# Reading a minibinder's interface with glutathione peroxidase

The surface this binder covers is mostly loops and nearby stretches of helix, where tyrosines and a proline sit among charged side chains. It belongs to a glutathione peroxidase from Ceratobasidium. Every structure and outcome here is a computed prediction, not a laboratory measurement.

Target sequence: MILRPALISTALRARPLRSTTSSFILSSFATSSSGPTEYQKRQMGAKETVEAAIAGHKVVVFSKSYCPYCKAAKARIGELDVADVDIYELDEREDGAEIQAYLLDKTKQRTVPNIFISQTHIGGSDDLQAALRKGTVQELLAK

Starting binder, 72 residues: QEEEHNRLVDELIERLERSGLKGRPFYRQKSKLEDIKMFYGDREVAIQIAESFAREVPGNPLVQRVFEILRQ

This is the structural model for those sequences.
């Protein structure tokens, strides 16, 4: 019955030009692109995503759903009386690695959680706890 | 040892990419593998992440070798 159901990736059935049939000396069908590479497009989108999030929300947490430090930071932020919190779970996004790379370039922090409050980079979980003890978080939230 | 750790994790990533897994489960597992590499110098965190990865891929011998390196 089934000899070999093809199928796995059809993602590329989007190669409409089955027509490049012959005259190629190079390889068969390497990916071709005349604009920015897929990597470059995702990096530009990651910057726009990060900057829009930081500009548009009072508290932004870049997070990974399995990370214990992220869970701790989210719990402490949940104890604050702040309605405008936006959380980006990078492990659930196709562009998560690009967002994390942009955050490293922007903040010099490679790790999650990566937390911003009122457009100010707070840092990770330990930095959040230190800022809470000093009253810095509360000052930023009052602005 | 870090070179061997990285090679094993890269092979796991390649197998994940060939597995047909898509969407959020794929992004989550790939993120874990990348973090296991990134946190080689913080072995306790890397081990916790590897345990989370292994729960969804039971019995994988490459994962066991990654644990062996991280626990040295």
């Amino acid at each position: 019955m089934i000899l070999r159901p093809a199928l796995i990736s059809t993602a590329l059935r989007a190669r409409p030009l089955r027509s490049t049939t012959s005259s190629f000396i190079l390889s068969s069908f390497a990916t071709s692109s005349s604009g920015p590479t897929e990597y470059q497009k995702r990096q530009m989108g990651a910057k726009e995503t990060v900057e829009a999030a930081i500009a548009g929300h009072k508290v932004v947490v870049f997070s990974k759903s399995y990370c214990p430090y992220c869970k701790a930071a989210k719990a402490r932020i949940g104890e604050l009386d702040v309605a405008d919190v936006d959380i980006y779970e990078l492990d659930e996004r196709e562009d998560g690695a690009e967002i994390q790379a942009y955050l490293l370039d922007k903040t010099k922090q490679r790790t999650v959680p990566n937390i911003f409050i009122s457009q100010t980079h707070i840092g990770g979980s330990d930095d959040l706890q230190a800022a809470l003890r000093k009253g810095t978080v509360q000052e930023l939230l009052a602005k | 040892q870090e070179e061997e750790h990285n090679r094993l994790v890269d092979e796991l990533i390649e197998r994940l990419e060939r597995s047909g897994l898509k969407g959020r489960p794929f992004y989550r597992q790939k993120s874990k593998l990348e973090d296991i590499k990134m946190f080689y110098g913080d072995r306790e965190v890397a081990i916790q992440i590897a345990e989370s990865f292994a729960r969804e891929v039971p019995g994988n011998p490459l994962v066991q070798r990654v644990f062996e390196i991280l626990r040295q």

The binder's second helix lies across this surface, with Ser31 and Asp35 meeting target Lys64 and Tyr66. Mutations are always in the binder, and each mutant is built on and compared with the incumbent, the best design so far.

## 1. Positions 27 and 31

Q: Does Tyr27 to Phe with Ser31 to Ala gain or lose affinity?

A: It loses predicted affinity, and no reliable pose emerges. Both mutations remove a hydroxyl. Tyr27 rests against target Glu92, Arg93 and Glu94, while Ser31 hydrogen-bonds to target Lys64 and Tyr66, making serine the likelier loss.

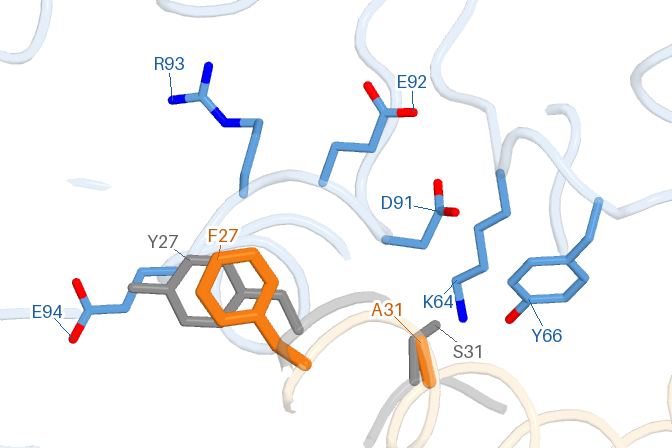
Tyr27 to Phe and Ser31 to Ala near target Lys64, Tyr66 and Arg93, with old side chains gray, new ones orange and target residues blue. In every panel, a dashed line is a polar contact in that particular model; a bond that most other predictions lack is treated as absent in the text.

## 2. Positions 27, 28 and 31

Q: Do Tyr27 to Phe, Arg28 to Phe and Ser31 to Ile weaken binding?

A: Yes, predicted binding falls sharply, with no dependable placement. Isoleucine cannot supply serine's side-chain hydrogen bonds, and Phe28 removes a positive charge beside target Asp91. Either could contribute.

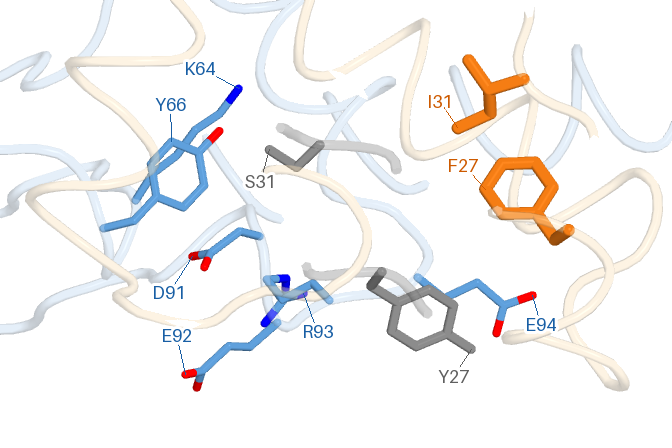
Tyr27 to Phe and Ser31 to Ile, overlaid on the earlier pose near target Tyr66 and Arg93.

## 3. Position 39

Q: How does Phe39 to Arg compare with the incumbent?

A: It is predicted to outperform it, and takes over. Phenylalanine leans on target Thr111; arginine lies against target Tyr69 and hydrogen-bonds to the backbone of target Val112, probably helped by its long reach and polar tip. The pose shifts, and binder Gln48 meets target Pro68.

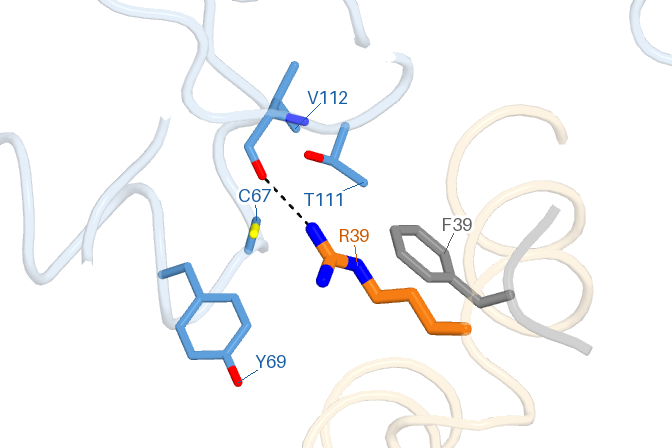
Phe39 to Arg near target Tyr69, Thr111 and Val112.

## 4. Positions 24, 27 and 64

Q: Do Arg24 to Lys, Tyr27 to Phe and Gln64 to Glu raise or lower affinity?

A: They raise predicted affinity, and all are kept. Lys24 adds a salt bridge to target Glu92, Phe27 preserves the packing on target Arg93 and Glu94, and binder position 64 makes no lasting contact. Credit cannot be divided, but the tyrosine hydroxyl looks dispensable.

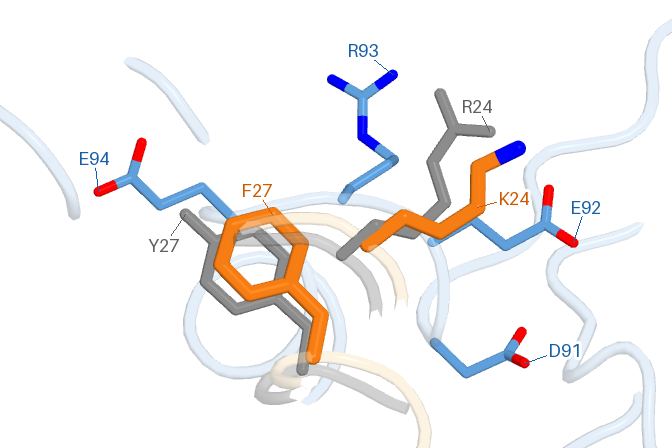
Tyr27 to Phe and Arg24 to Lys beside target Glu92, Arg93 and Glu94.

## 5. Position 32

Q: Does Lys32 to Ile weaken binding?

A: Yes, in the prediction, so the incumbent stays. Isoleucine still touches target Tyr66, but a backbone hydrogen bond to it disappears. That may reflect a small change in how the helix sits.

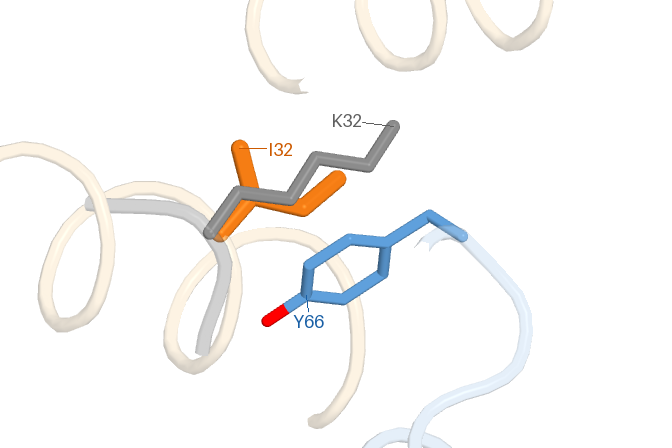
Lys32 to Ile beside target Tyr66.

## 6. Positions 39 and 49

Q: How does Arg39 to Lys with Ile49 to Leu fare?

A: It is predicted to underperform badly, and its pose is uncertain. Lysine keeps the charge but may not reproduce arginine's bond to the target's Val112 backbone. Leu49 also reshapes a third-helix contact with target Tyr66.

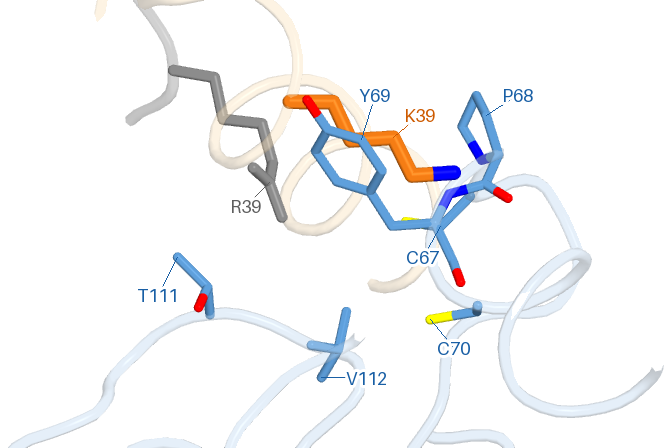
Arg39 to Lys, overlaid on the earlier pose near target Tyr69 and Val112.

## 7. Positions 39 and 49

Q: Does Arg39 to Met with Ile49 to Met gain or lose affinity?

A: It loses much of its predicted affinity. Met39 gives up target Tyr69 and Val112 and only grazes Thr111, while Met49 still meets target Tyr66. The binder shifts, pulling Val45 and Gln48 off target Tyr69 and Pro68. Arginine may have been holding this end down.

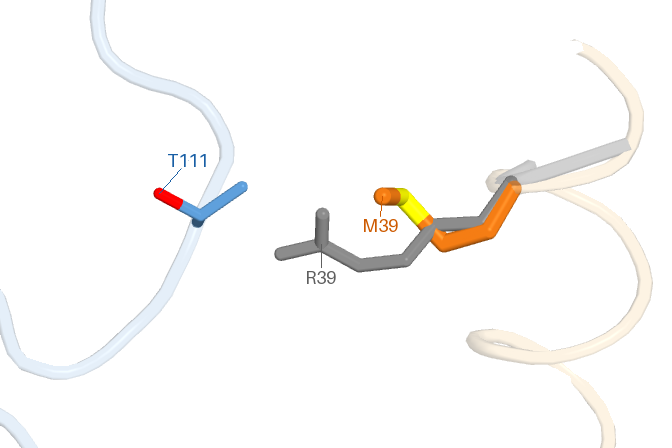
Arg39 to Met near target Thr111, with the old binder overlaid on the new pose.

## 8. Positions 31, 42, 45 and 48

Q: Do Ser31 to Leu, Asp42 to Ile, Val45 to Trp and Gln48 to Met weaken binding?

A: Yes, modelled binding drops steeply, leaving no trustworthy pose. Leucine removes serine's hydroxyl, and the other mutations add hydrophobic bulk around target Pro68 and Tyr69. Crowding and lost hydrogen bonds are both plausible.

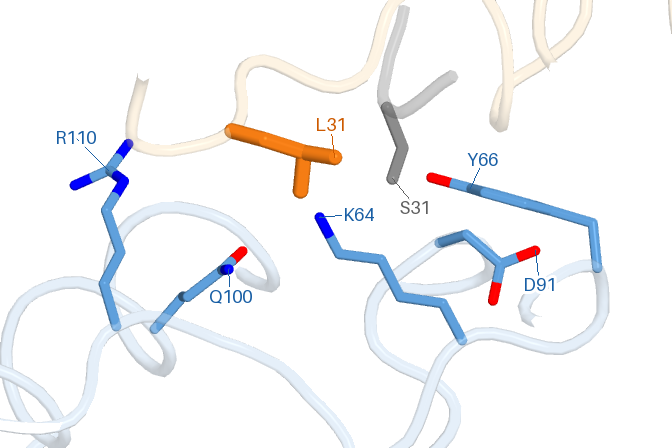
Ser31 to Leu, overlaid on the earlier pose near target Lys64, Tyr66 and Asp91.

## 9. Positions 39, 45 and 49

Q: How do Arg39 to Leu, Val45 to Ile and Ile49 to Val compare with the incumbent?

A: They are predicted to underperform it. Ile45 and Val49 keep their respective partners, target Tyr69 and Tyr66, but Leu39 finds no stable contact. Binder Asp35 and Gln48 also lose packing. Suspicion again falls on removing arginine.

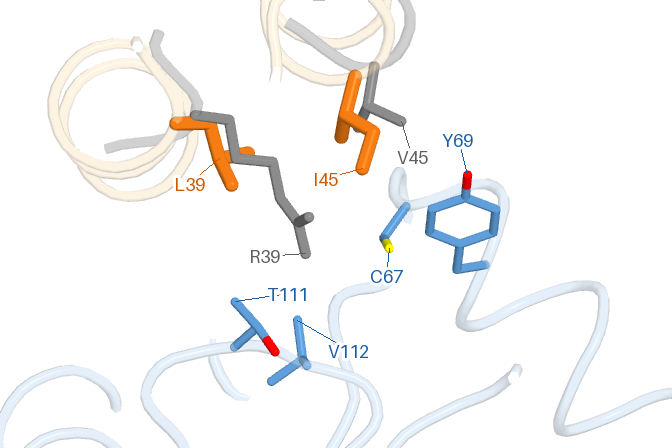
Val45 to Ile and Arg39 to Leu near target Tyr69 and Val112.

## 10. Position 35

Q: Does Asp35 to Glu gain or lose affinity?

A: It loses predicted affinity. The salt bridge to target Lys64 survives, but the hydrogen bond to target Tyr66 goes. One extra carbon seems to carry the carboxylate too far to serve both.

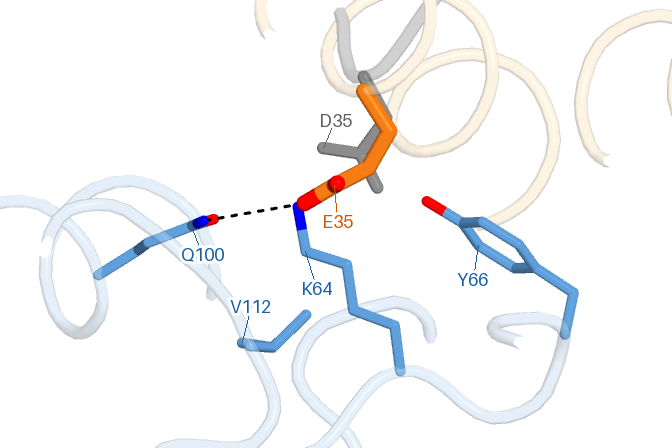
Asp35 to Glu beside target Lys64 and Tyr66.

## 11. Positions 28, 31 and 38

Q: Do Arg28 to Ile, Ser31 to Gln and Met38 to Trp weaken binding?

A: Yes, severely in the prediction, which finds no convincing pose. Ile28 cannot keep arginine's salt bridge to target Asp91. Gln31 is polar but perhaps too long, and Trp38 may crowd target Arg110 and Thr111.

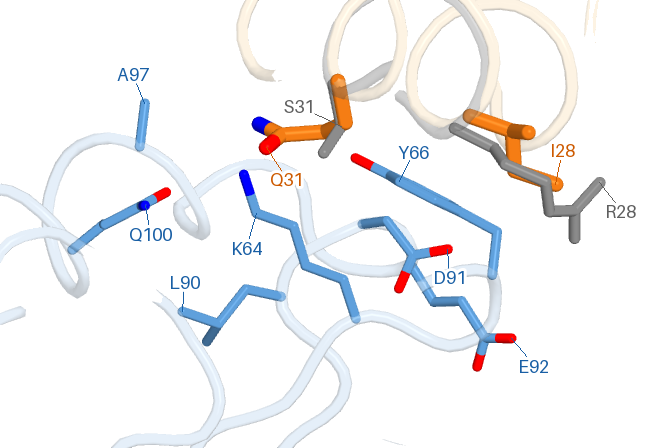
Ser31 to Gln and Arg28 to Ile, overlaid on the earlier pose near target Tyr66 and Asp91.

## 12. Positions 27, 35, 42 and 45

Q: How do Phe27 to Gln, Asp35 to Ile, Asp42 to Leu and Val45 to Trp fare?

A: They are predicted to trail the incumbent by far, without a settled pose. The ring against target Arg93 and the carboxylate facing target Lys64 both vanish, while bulk grows beside target Tyr69. No single cause can be isolated.

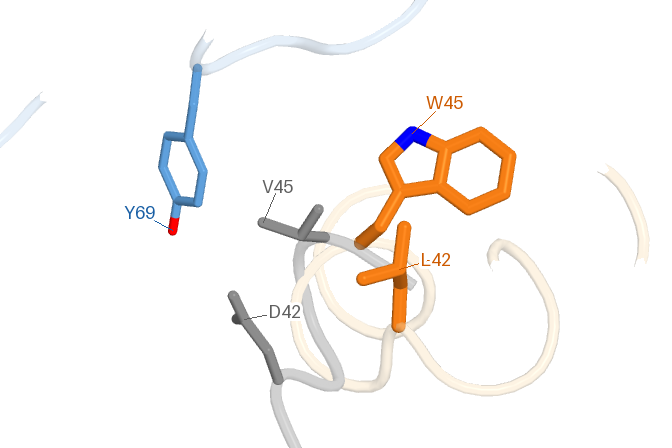
Val45 to Trp and Asp42 to Leu, overlaid on the earlier pose near target Tyr69.

## 13. Positions 5, 32, 38 and 45

Q: Do His5 to Leu, Lys32 to Ile, Met38 to Leu and Val45 to Met raise or lower affinity?

A: They raise predicted affinity, making a new incumbent. The longer Met45 reaches target Pro68 as well as Tyr69, which may help. Leu38 keeps target Arg110 but loses Thr111, and Leu5 has no steady target contact. Ile32, unfavorable alone, here retains the backbone bond to target Tyr66, so context evidently matters.

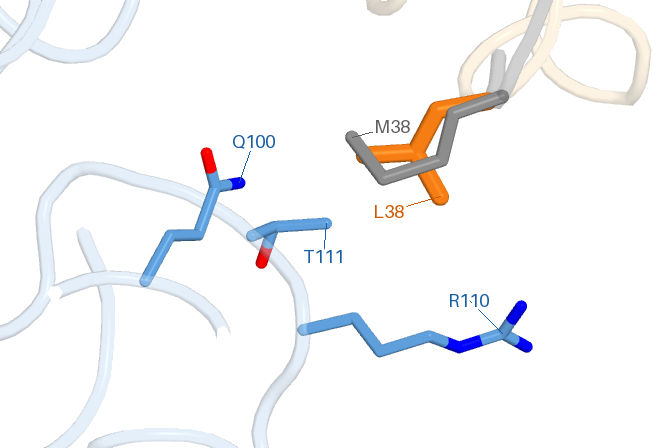
Met38 to Leu near target Arg110 and Thr111.

## 14. Position 35

Q: Does Asp35 to Glu weaken binding in this background?

A: Yes, predicted binding declines. Glutamate again keeps the salt bridge to target Lys64 and drops the hydrogen bond to target Tyr66, supporting the idea that length matters here.

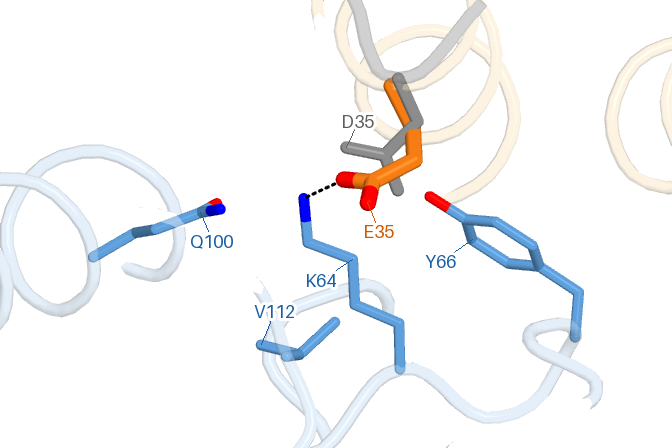
Asp35 to Glu near target Lys64 and Tyr66.

## 15. Positions 24, 28, 45 and 48

Q: How do Lys24 to Glu, Arg28 to Glu, Met45 to Phe and Gln48 to Glu fare?

A: They are predicted to underperform heavily, with no credible pose. Lys24 and Arg28 face the acidic patch of target Asp91 and Glu92, so reversing their charges probably brings repulsion. The changes beside target Pro68 may also contribute.

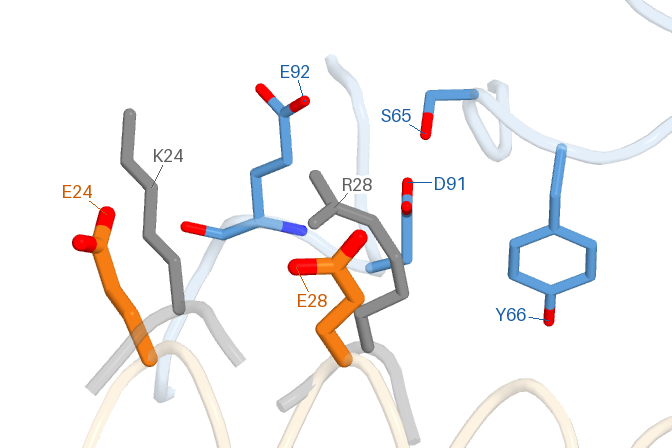
Lys24 to Glu and Arg28 to Glu, overlaid on the earlier pose near target Asp91 and Glu92.

## 16. Positions 27, 38, 42 and 52

Q: Do Phe27 to Ser, Leu38 to Ala, Asp42 to Glu and Ser52 to Asn raise or lower affinity?

A: They lower predicted affinity greatly. Ser27 only brushes target Arg93 and Glu94, and Ala38 loses target Arg110. Glu42 keeps a hydrogen bond to target Tyr69 and Asn52 settles against target Tyr66, so the shrunken side chains are the likelier cause.

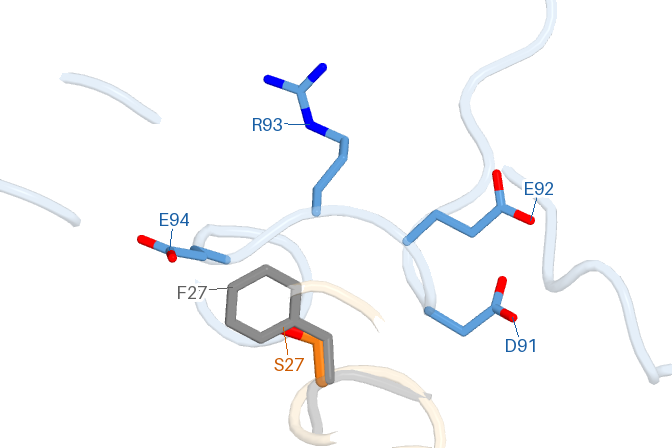
Phe27 to Ser near target Arg93 and Glu94.

## 17. Positions 12 and 21

Q: Does Leu12 to Met with Leu21 to Val weaken binding?

A: No, predicted binding strengthens, and both are kept. Neither position, in the first helix and the following loop, steadily touches the target. Binder Leu38 gains packing on target Thr111, but the contacts leave the improvement largely unexplained.

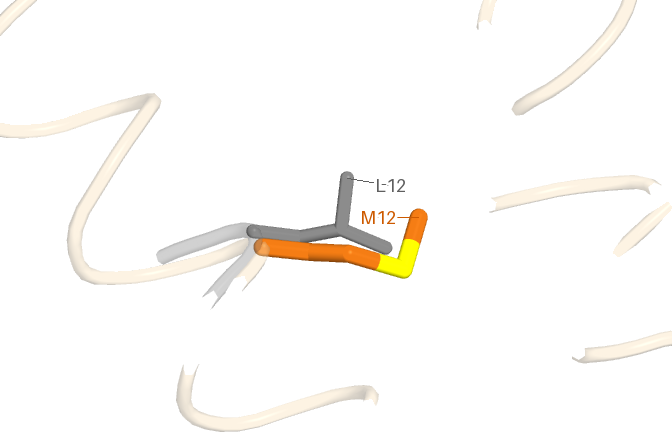
Leu12 to Met, with no target residue close enough to draw.

## 18. Position 35

Q: How does Asp35 to Asn compare with the incumbent?

A: It is predicted to fall far short. Asparagine keeps the hydrogen bond to target Tyr66 but, being neutral, loses the salt bridge to target Lys64. Binder Arg28 loses packing on target Asp91, and Ile32 its backbone bond to target Tyr66. Charge appears essential alongside length.

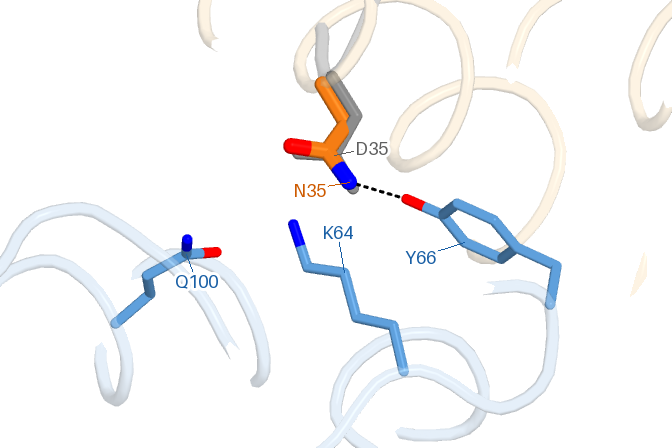
Asp35 to Asn beside target Lys64 and Tyr66.

## What this target wants

The best design is mutant 17, which also carries the mutations of mutants 3, 4 and 13. It is predicted to bind far better than the starting design, with a confidently modelled interface.

Final sequence: QEEELNRLVDEMIERLERSGVKGKPFFRQKSILEDIKLRYGDREMAIQIAESFAREVPGNPLVERVFEILRQ

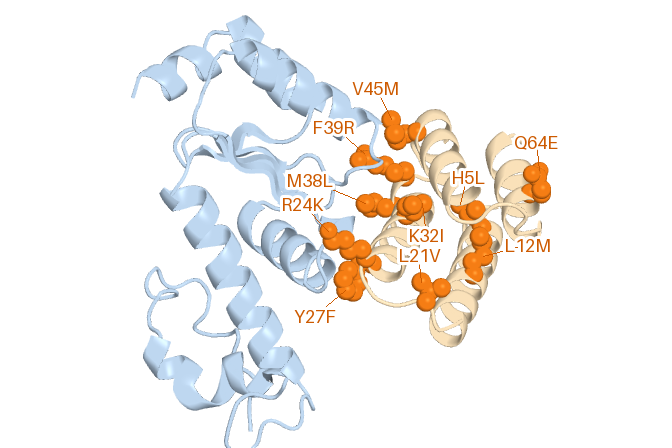
The final complex, with the target pale blue, the binder pale orange and side chains changed from the start as orange spheres.

The predictions favor a polar center on the binder's second helix. Asp35 offers the short, negative side chain that serves both target Lys64 and Tyr66. Small, hydroxyl-bearing Ser31 bonds to the same pair, and every mutant replacing it fares worse, though none changes it alone.

On one flank, they favor positive residues at binder positions 24 and 28 facing target Asp91 and Glu92, with a ring at 27 against target Arg93 and Glu94. On the other, they favor Arg39 reaching the target's Val112 backbone. Medium-sized hydrophobic side chains complete the fit: Leu38 on target Arg110 and Thr111, Met45 on target Pro68 and Tyr69, and Ile49 on target Tyr66.

The clearest things to avoid are lengthening or neutralizing Asp35. Combined mutants also argue against replacing Ser31 or Arg39, putting acids at 24 and 28, shrinking 27 and 38, or placing large aromatics at 45.